Engineer: Which surface does the binder cover on this target, a stress-response A/B barrel domain-containing protein from Paenibacillus? The binder is an 83-residue miniprotein.

Target: MSTSKEWIRHMVIFDLKHPQGSSEAAAFLEDGERILTSIPYVRQFAASGQISLKNDYQYVFTMDFKDEEDYRLYNEHSSHASFVKERWESEVSRFLEIDFRVPAGASS

Starting binder: SRRESSDDIEEILAAFYNNALAMLEDGKSVEVDVTMKDEDGNREEFPIRLNSKEDLEAFMDALIQNGEDRREALRDLAERKAS

A model of the two together, with the target as the first chain:
């Protein structure tokens, strides 16, 4: 049983096939945030774009889950499955997914 | 629920670094599961354990590599955990 001491932070750094600054890229980011934050279990969601020269990826989503069960339920949720099948698979060109433990409620 | 004020990947990566560093300074290991999918559709997973600030710095450096260099750096870090 997960204590409440550590949460799972799920971070996905990614590129889109859409050009940066395009209306399609903006729509993807807006739709992703709206859809993913509608799913129970998702905590502390954040979405950002990059201006840094040190990382060549364009965008990041981050979110937290209080334990492995919530993370599994998120992955199985119909809104998540639909977003992956209908948007992620066709519009994301590459990604780096990073999962790690953080103290419960840790700020970004 | 939602965090506000994060507008930059560097801020998000800095938060990861600071959280990880705090755990290491508290004597804890940091477990990180990385999945990489490149533009060719190749997918690889790297279960990584960071035991020191040096490990953390190597991991942060790996994140800014490109292509095969990133894959090799992540593989090296994962193999250190396995050995």
């Amino acid at each position: 049983m997960s204590t409440s001491k550590e949460w799972i932070r799920h971070m996905v750094i990614f590129d889109l096939k859409h050009p940066q600054g395009s209306s399609e890229a903006a729509a993807f980011l807006e739709d992703g945030e709206r859809i993913l934050t509608s799913i129970p279990y998702v905590r502390q969601f954040a979405a950002s774009g990059q201006i840094s020269l040190k990382n060549d990826y364009q965008y990041v989503f981050t979110m937290d889950f209080k334990d492995e069960e919530d993370y599994r339920l998120y992955n199985e949720h119909s809104s998540h499955a639909s977003f992956v099948k209908e948007r992620w698979e066709s519009e994301v060109s590459r990604f780096l997914e990073i999962d790690f433990r953080v103290p419960a409620g840790a700020s970004s | 629920s939602r965090r506000e004020s994060s507008d930059d990947i560097e801020e998000i990566l800095a938060a990861f670094y600071n959280n990880a560093l705090a755990m290491l300074e508290d004597g804890k290991s940091v477990e990180v599961d990385v999945t990489m999918k490149d533009e060719d559709g190749n997918r690889e997973e790297f279960p990584i354990r960071l035991n020191s600030k040096e490990d953390l710095e190597a991991f942060m450096d790996a994140l800014i590599q490109n292509g095969e260099d990133r894959r090799e750096a992540l593989r090296d870090l994962a193999e250190r955990k396995a050995s």

Analyst: It covers a β-sheet face and the adjoining loops. The binder's first strand pairs with the target strand running from F95 to D99, while its first helix lies across target M11, V60 and F100. Every structure and binding outcome here is computed from modeled complexes, not measured.

Engineer: Would swapping the starting binder for S6D+I9V+D33E improve our hit?

Analyst: No, it's a predicted setback. In the N-terminal loop, D6 loses serine's backbone hydrogen bond to target S48. In the first helix, the smaller V9 keeps target V60 but lets go of Q50 and Y59. Strand pairing at binder position 33 survives, so the first two losses are the likelier causes.

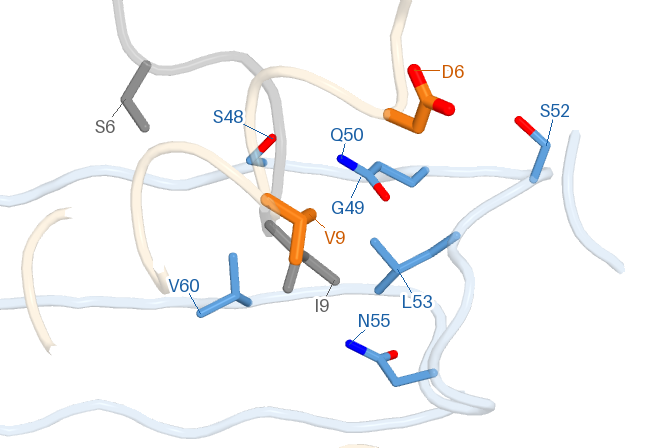
I9V and S6D near target S48, Q50 and V60, with old side chains gray, new ones orange and target residues blue. These views use one predicted model apiece and draw its polar contacts as dashes; the discussion ignores those that don't recur across predictions.

Engineer: What does R2V+L13V+D33G do to target engagement?

Analyst: Probably much weaker engagement. V2 trades a salt bridge with target E33 for packing on T37 and F45, and V13, in the first helix, no longer reaches target M11. G33 still pairs, but glycine may loosen the strand, and neighboring V34 loses target L96.

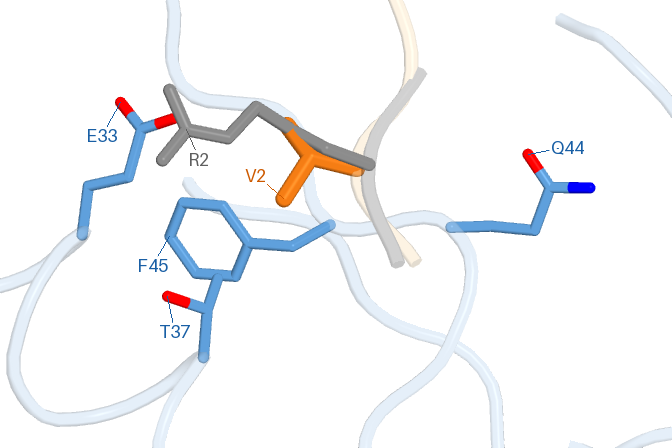
R2V beside target E33, T37 and F45.

Engineer: I only have budget for variants that improve binding. Does R2L+L13Y+N51R qualify?

Analyst: It doesn't; predicted binding is flat. L2 gives up the salt bridge and rests on target F45. Y13 keeps target M11, adds I13 and hydrogen-bonds to N55, possibly compensating. Binder loop position 51 stays off the interface.

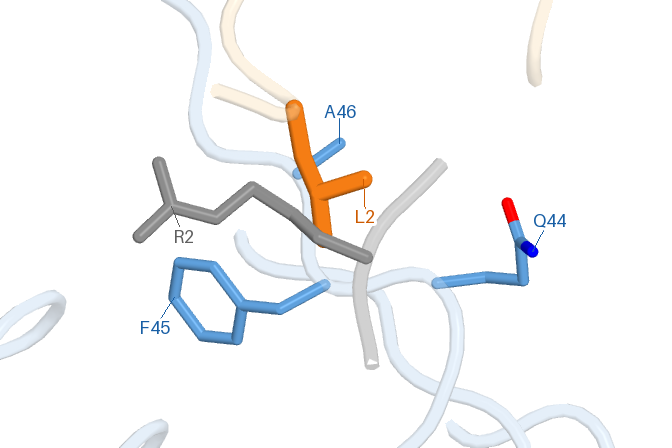
R2L near target Q44, F45 and A46, with the old binder overlaid on the new pose.

Engineer: If S6P+I12A+I64Y+N66K were adopted, would it be worth keeping?

Analyst: Yes, predicted binding improves, and it becomes the current lead. P6 trades the bond with target S48 for packing on A46, and A12, in the first helix, shifts from target V60 to M11. In the second helix, Y64 lies against target K54 and N55, which isoleucine only grazed. Loop residue K66 puts a positive charge beside target D56. The broader ring and matched charge plausibly help, but no mutation is isolated.

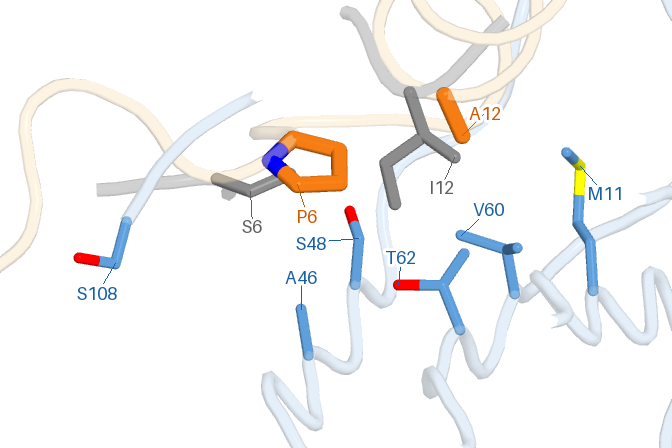
I12A and S6P near target M11, A46, S48 and V60.

Engineer: Summarize the binding consequence of R3M+E31D+Y64W+L74I.

Analyst: Reduced binding is predicted. W64 covers the same target residues as tyrosine, while positions 3, 31 and 74 had only marginal contacts to lose. Elsewhere, binder E10, N19 and V34 lose packing on target S52, F100 and L96, respectively, so the cost may be indirect.

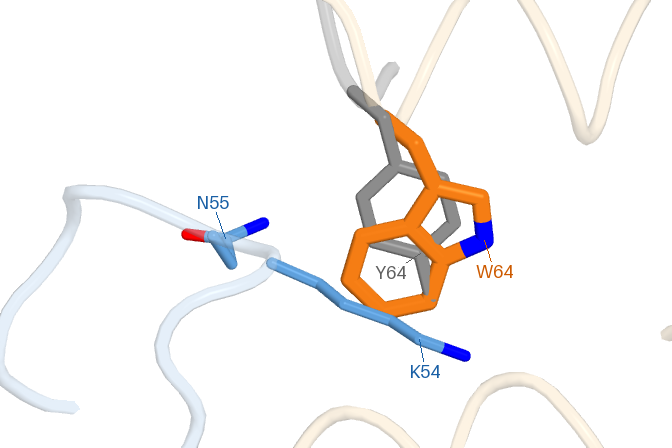
Y64W against target K54 and N55.

Engineer: Would replacing the current lead with L13F+E31Y+D38E+L63H be an improvement?

Analyst: No, the prediction is a setback. F13 extends its packing to target I98, and strand positions 31 and 38 remain peripheral. H63, in the second helix, loses leucine's contact with target I98. A polar ring may suit that hydrophobic patch poorly.

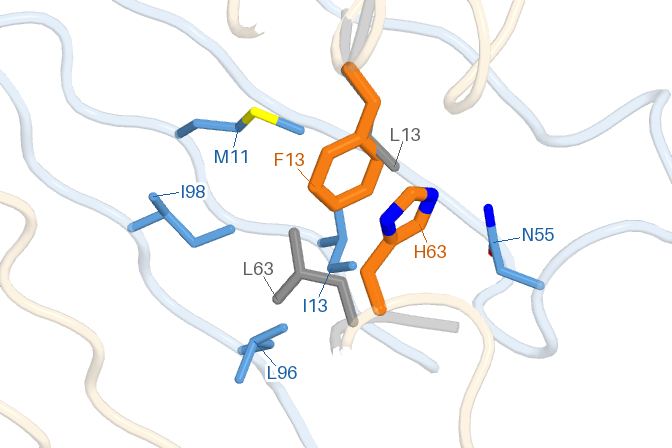
L13F and L63H around target M11, I13, L96 and I98.

Engineer: What do you expect from I9H+A20R+V34L+E39D?

Analyst: Probably far weaker engagement, and the complex can't be modeled reliably. In the current lead, I9 nestles among target residues including I13, Y59 and V60, and V34 sits on target L96. Disturbing either could be costly, but there are no trustworthy new contacts to judge by.

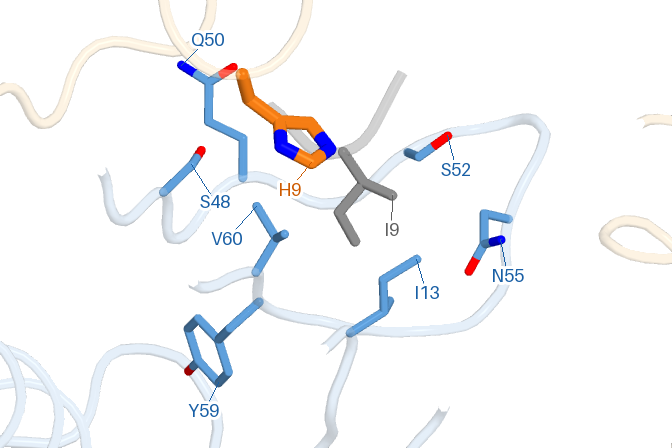
I9H near target I13, Y59 and V60, with the variant overlaid on the earlier pose.

Engineer: Does R2Q+L13I+E39D+L63S earn a place in the budget?

Analyst: It doesn't; predicted binding falls sharply. Position 2 had little to lose, but isoleucine at 13 loosens the packing on target M11 and I13, and S63 leaves target I98. The shorter loop residue D39 only brushes target S93 and R94. Thinning several contacts together probably adds up.

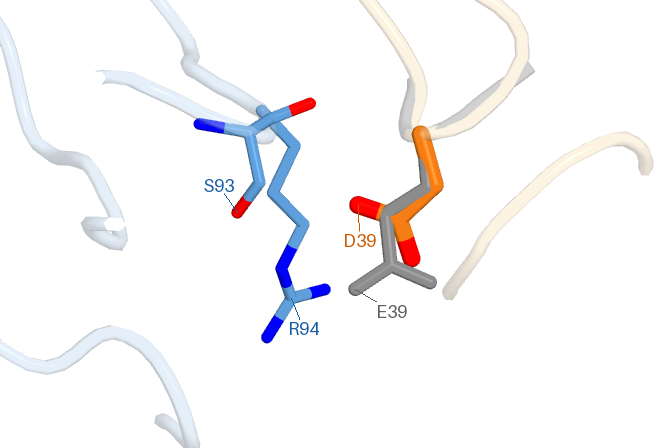
E39D beside target S93 and R94.

Engineer: Would E10D+M23Q+R70Q be worth adopting?

Analyst: Yes, modeled binding improves, so this is now the current lead. In the first helix, D10 hydrogen-bonds to target Q50 as well as S52, though it loses packing on K54, and Q23 gives up target P103. In the third helix, Q70 keeps the hydrogen bond to target Y57 and sacrifices a salt bridge with D56, but removes a positive charge near R94. That relief and the added hydrogen bond may outweigh the losses.

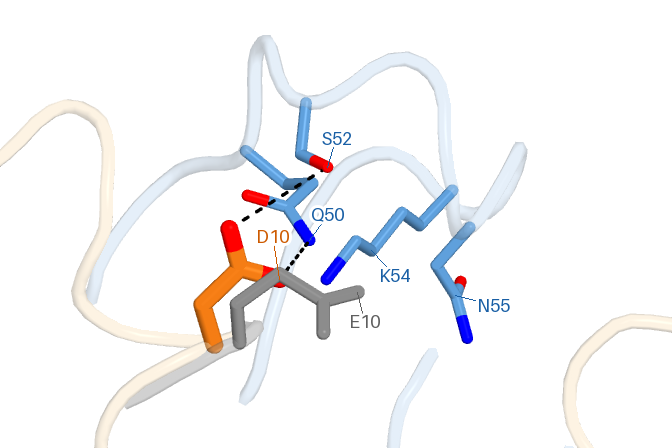
E10D beside target Q50, S52 and K54.

Engineer: How would you sum up R2M+D8N+V32Y+L63F?

Analyst: Greatly reduced binding, as modeled. M2 stays clear and N8 meets target Q50. Y32 and F63 both broaden their packing around target I98, yet binder D33 loses its backbone bond to target D99. The two rings may wedge the paired strands apart.

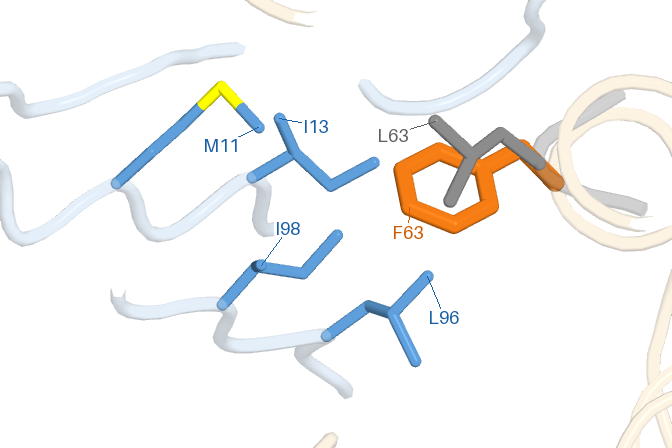
L63F among target I13, L96 and I98.

Engineer: Would switching to D8S+I9V+F16M improve our hit?

Analyst: No, it's predicted to be a lateral change. In the first helix, S8 gains a backbone hydrogen bond to target S48, and M16 covers target F100 as phenylalanine did. V9 holds target Y59 and V60 this time, adding I13 and N55, so valine's fit seems to depend on its surroundings.

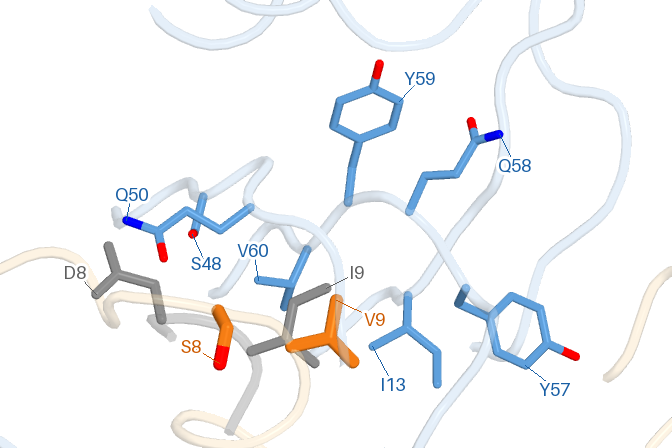
I9V and D8S near target I13, S48, Y59 and V60.

Engineer: Predict the consequence of D8S+T35V+M36L.

Analyst: Probably no change in engagement. S8 hydrogen-bonds to target S48 and Q50 without evident benefit. On the strand, V35 retains pairing and packing with target E97, and L36 takes over methionine's contact with target L96. Both preserve side-chain character: β-branched at 35, hydrophobic at 36.

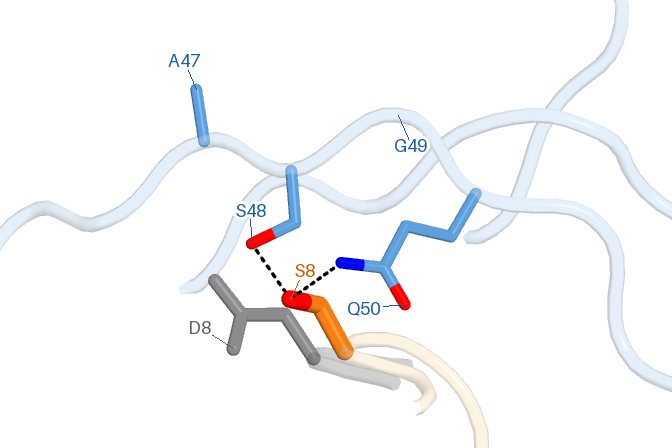
D8S beside target S48 and Q50.

Engineer: Is V32L+D33E+L63A a gain I could budget for?

Analyst: No; predicted binding stays level. L32 loosens its hold on target F100, while E33 keeps the backbone pairing. A63 leaves target I98 and makes a backbone hydrogen bond to N55. Binder F59 now packs on target I98, perhaps filling in, so leucine at 63 appears replaceable.

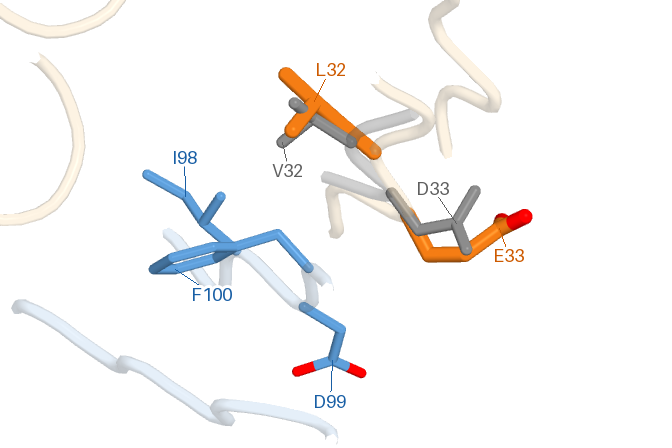
D33E and V32L along target I98, D99 and F100.

Engineer: Would D8E+K37R+Q70H be worth keeping?

Analyst: No, predicted binding declines. E8 rests on target S48. On the strand, R37 keeps target F95 and adds a salt bridge to E89 and a hydrogen bond to the V92 backbone. H70 keeps its bond to target Y57 and packs there too. These richer contacts don't explain the decline.

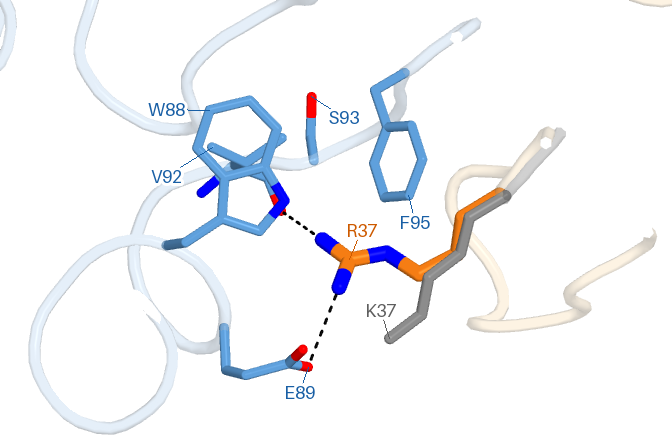
K37R near target E89, V92 and F95.

Engineer: Summarize the effect of R3I+K37L+L63H+Q70P.

Analyst: Much reduced binding is predicted, with no dependable placement of the binder. R3 had no lasting contact, but K37, L63 and Q70 engaged target F95, I98 and Y57, respectively. Proline can disrupt a helix and lacks glutamine's hydrogen-bonding side chain, making it one suspect among several.

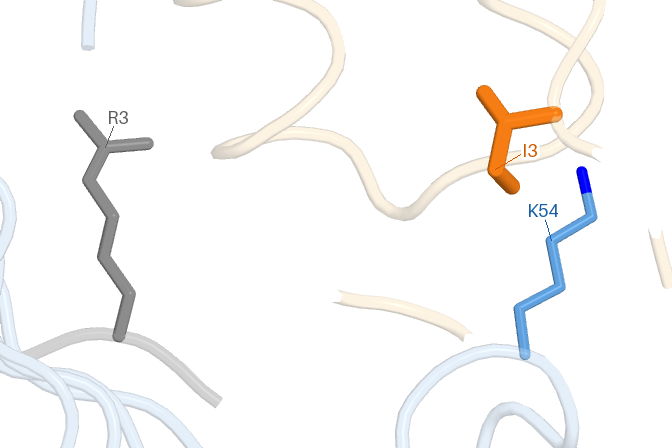
R3I near target K54, with the variant overlaid on the earlier pose.

Engineer: Would trading the current lead for S5N+E11D+F59Q help?

Analyst: No, it's a sideways move in the predictions. Binder S5 only grazed target S48, and F59, in the second helix, only grazed target I98. E11 made no lasting contact, nor does any replacement, which probably explains the indifference.

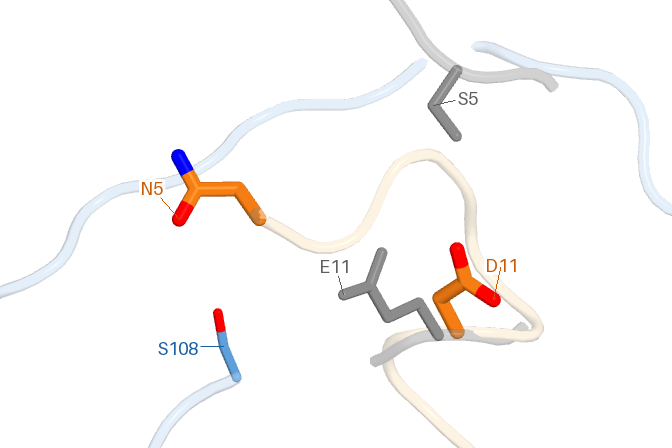
S5N and E11D with target S108, the old binder overlaid on the new pose.

Engineer: What happens to engagement with D10E+F16R+K66L+Q70Y?

Analyst: It's probably far weaker, and the binder sits differently. R16 leaves target F100 for target W7, K66 and A104. Binder positions 10, 66 and 70 lose their polar links to target Q50 and S52, D56, and Y57, respectively. Putting a charge at a hydrophobic contact while removing a salt bridge may dislodge the binder.

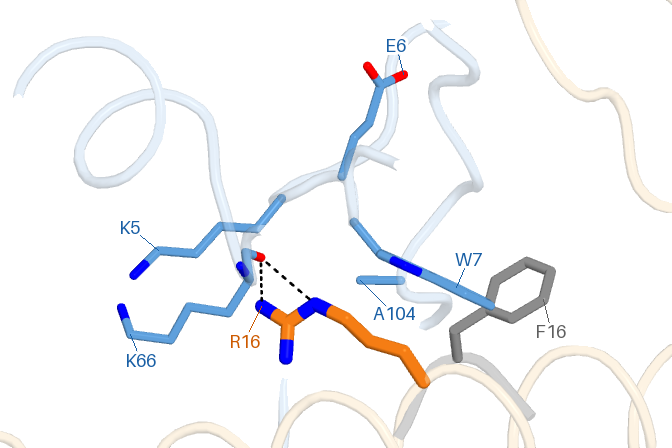
F16R near target W7, K66 and A104, with the old binder overlaid on the new pose.

Engineer: Does R2Y+I9S+L74E qualify for the budget?

Analyst: It doesn't; predicted binding drops steeply. Y2 stays off the target, and E74, in the third helix, loses a faint contact with target L96. S9 hydrogen-bonds to the backbone of target I51 and S52 but abandons Q50, Y59 and V60. Those bonds probably can't replace hydrophobic packing.

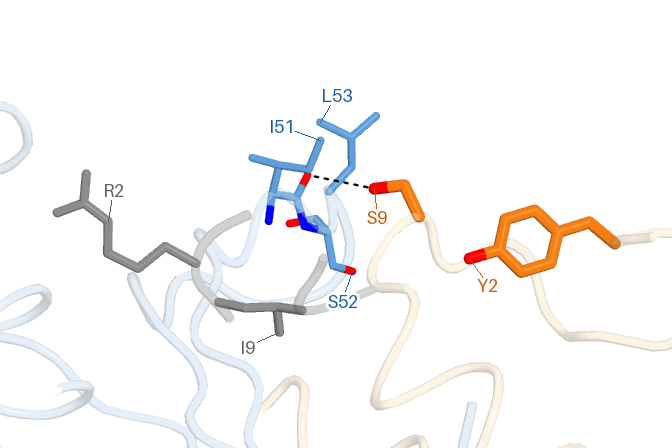
I9S and R2Y with target I51, S52 and L53, the old binder overlaid on the new pose.

Engineer: Which design comes out best overall?

Analyst: The one carrying S6P+I12A+I64Y+N66K and E10D+M23Q+R70Q. It is predicted to bind far better than the start, with a confidently modeled interface.

Final binder: SRRESPDDIDEALAAFYNNALAQLEDGKSVEVDVTMKDEDGNREEFPIRLNSKEDLEAFMDALYQKGEDQREALRDLAERKAS

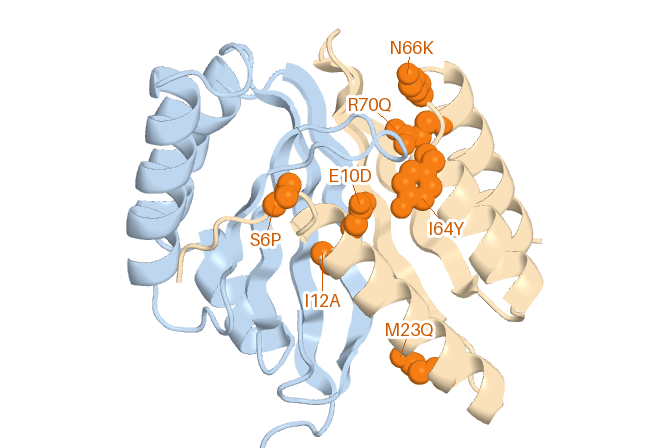
The final complex, with the target pale blue, the binder pale orange and side chains that differ from the start as orange spheres.

Engineer: So what does this target want from a binder?

Analyst: The predictions favor a strand whose positions 33, 35 and 37 pair with target D99, E97 and F95, with modest hydrophobic side chains at 32, 34 and 36 covering target F100 and L96. They favor a branched hydrophobic residue at binder position 9 against target Y59 and V60, and phenylalanine or methionine at 16 against target F100. Around the target loop, the preferred binder combination is D10 for Q50 and S52, Y64 for K54 and N55, K66 for D56, and a neutral Q70 for Y57.

They argue against polar residues at 9, a charge at 16, β-branched residues at 13, paired aromatics at 32 and 63, and proline at 70. These lessons are inferred from mutations made in groups, and extra contacts alone don't guarantee better predicted binding.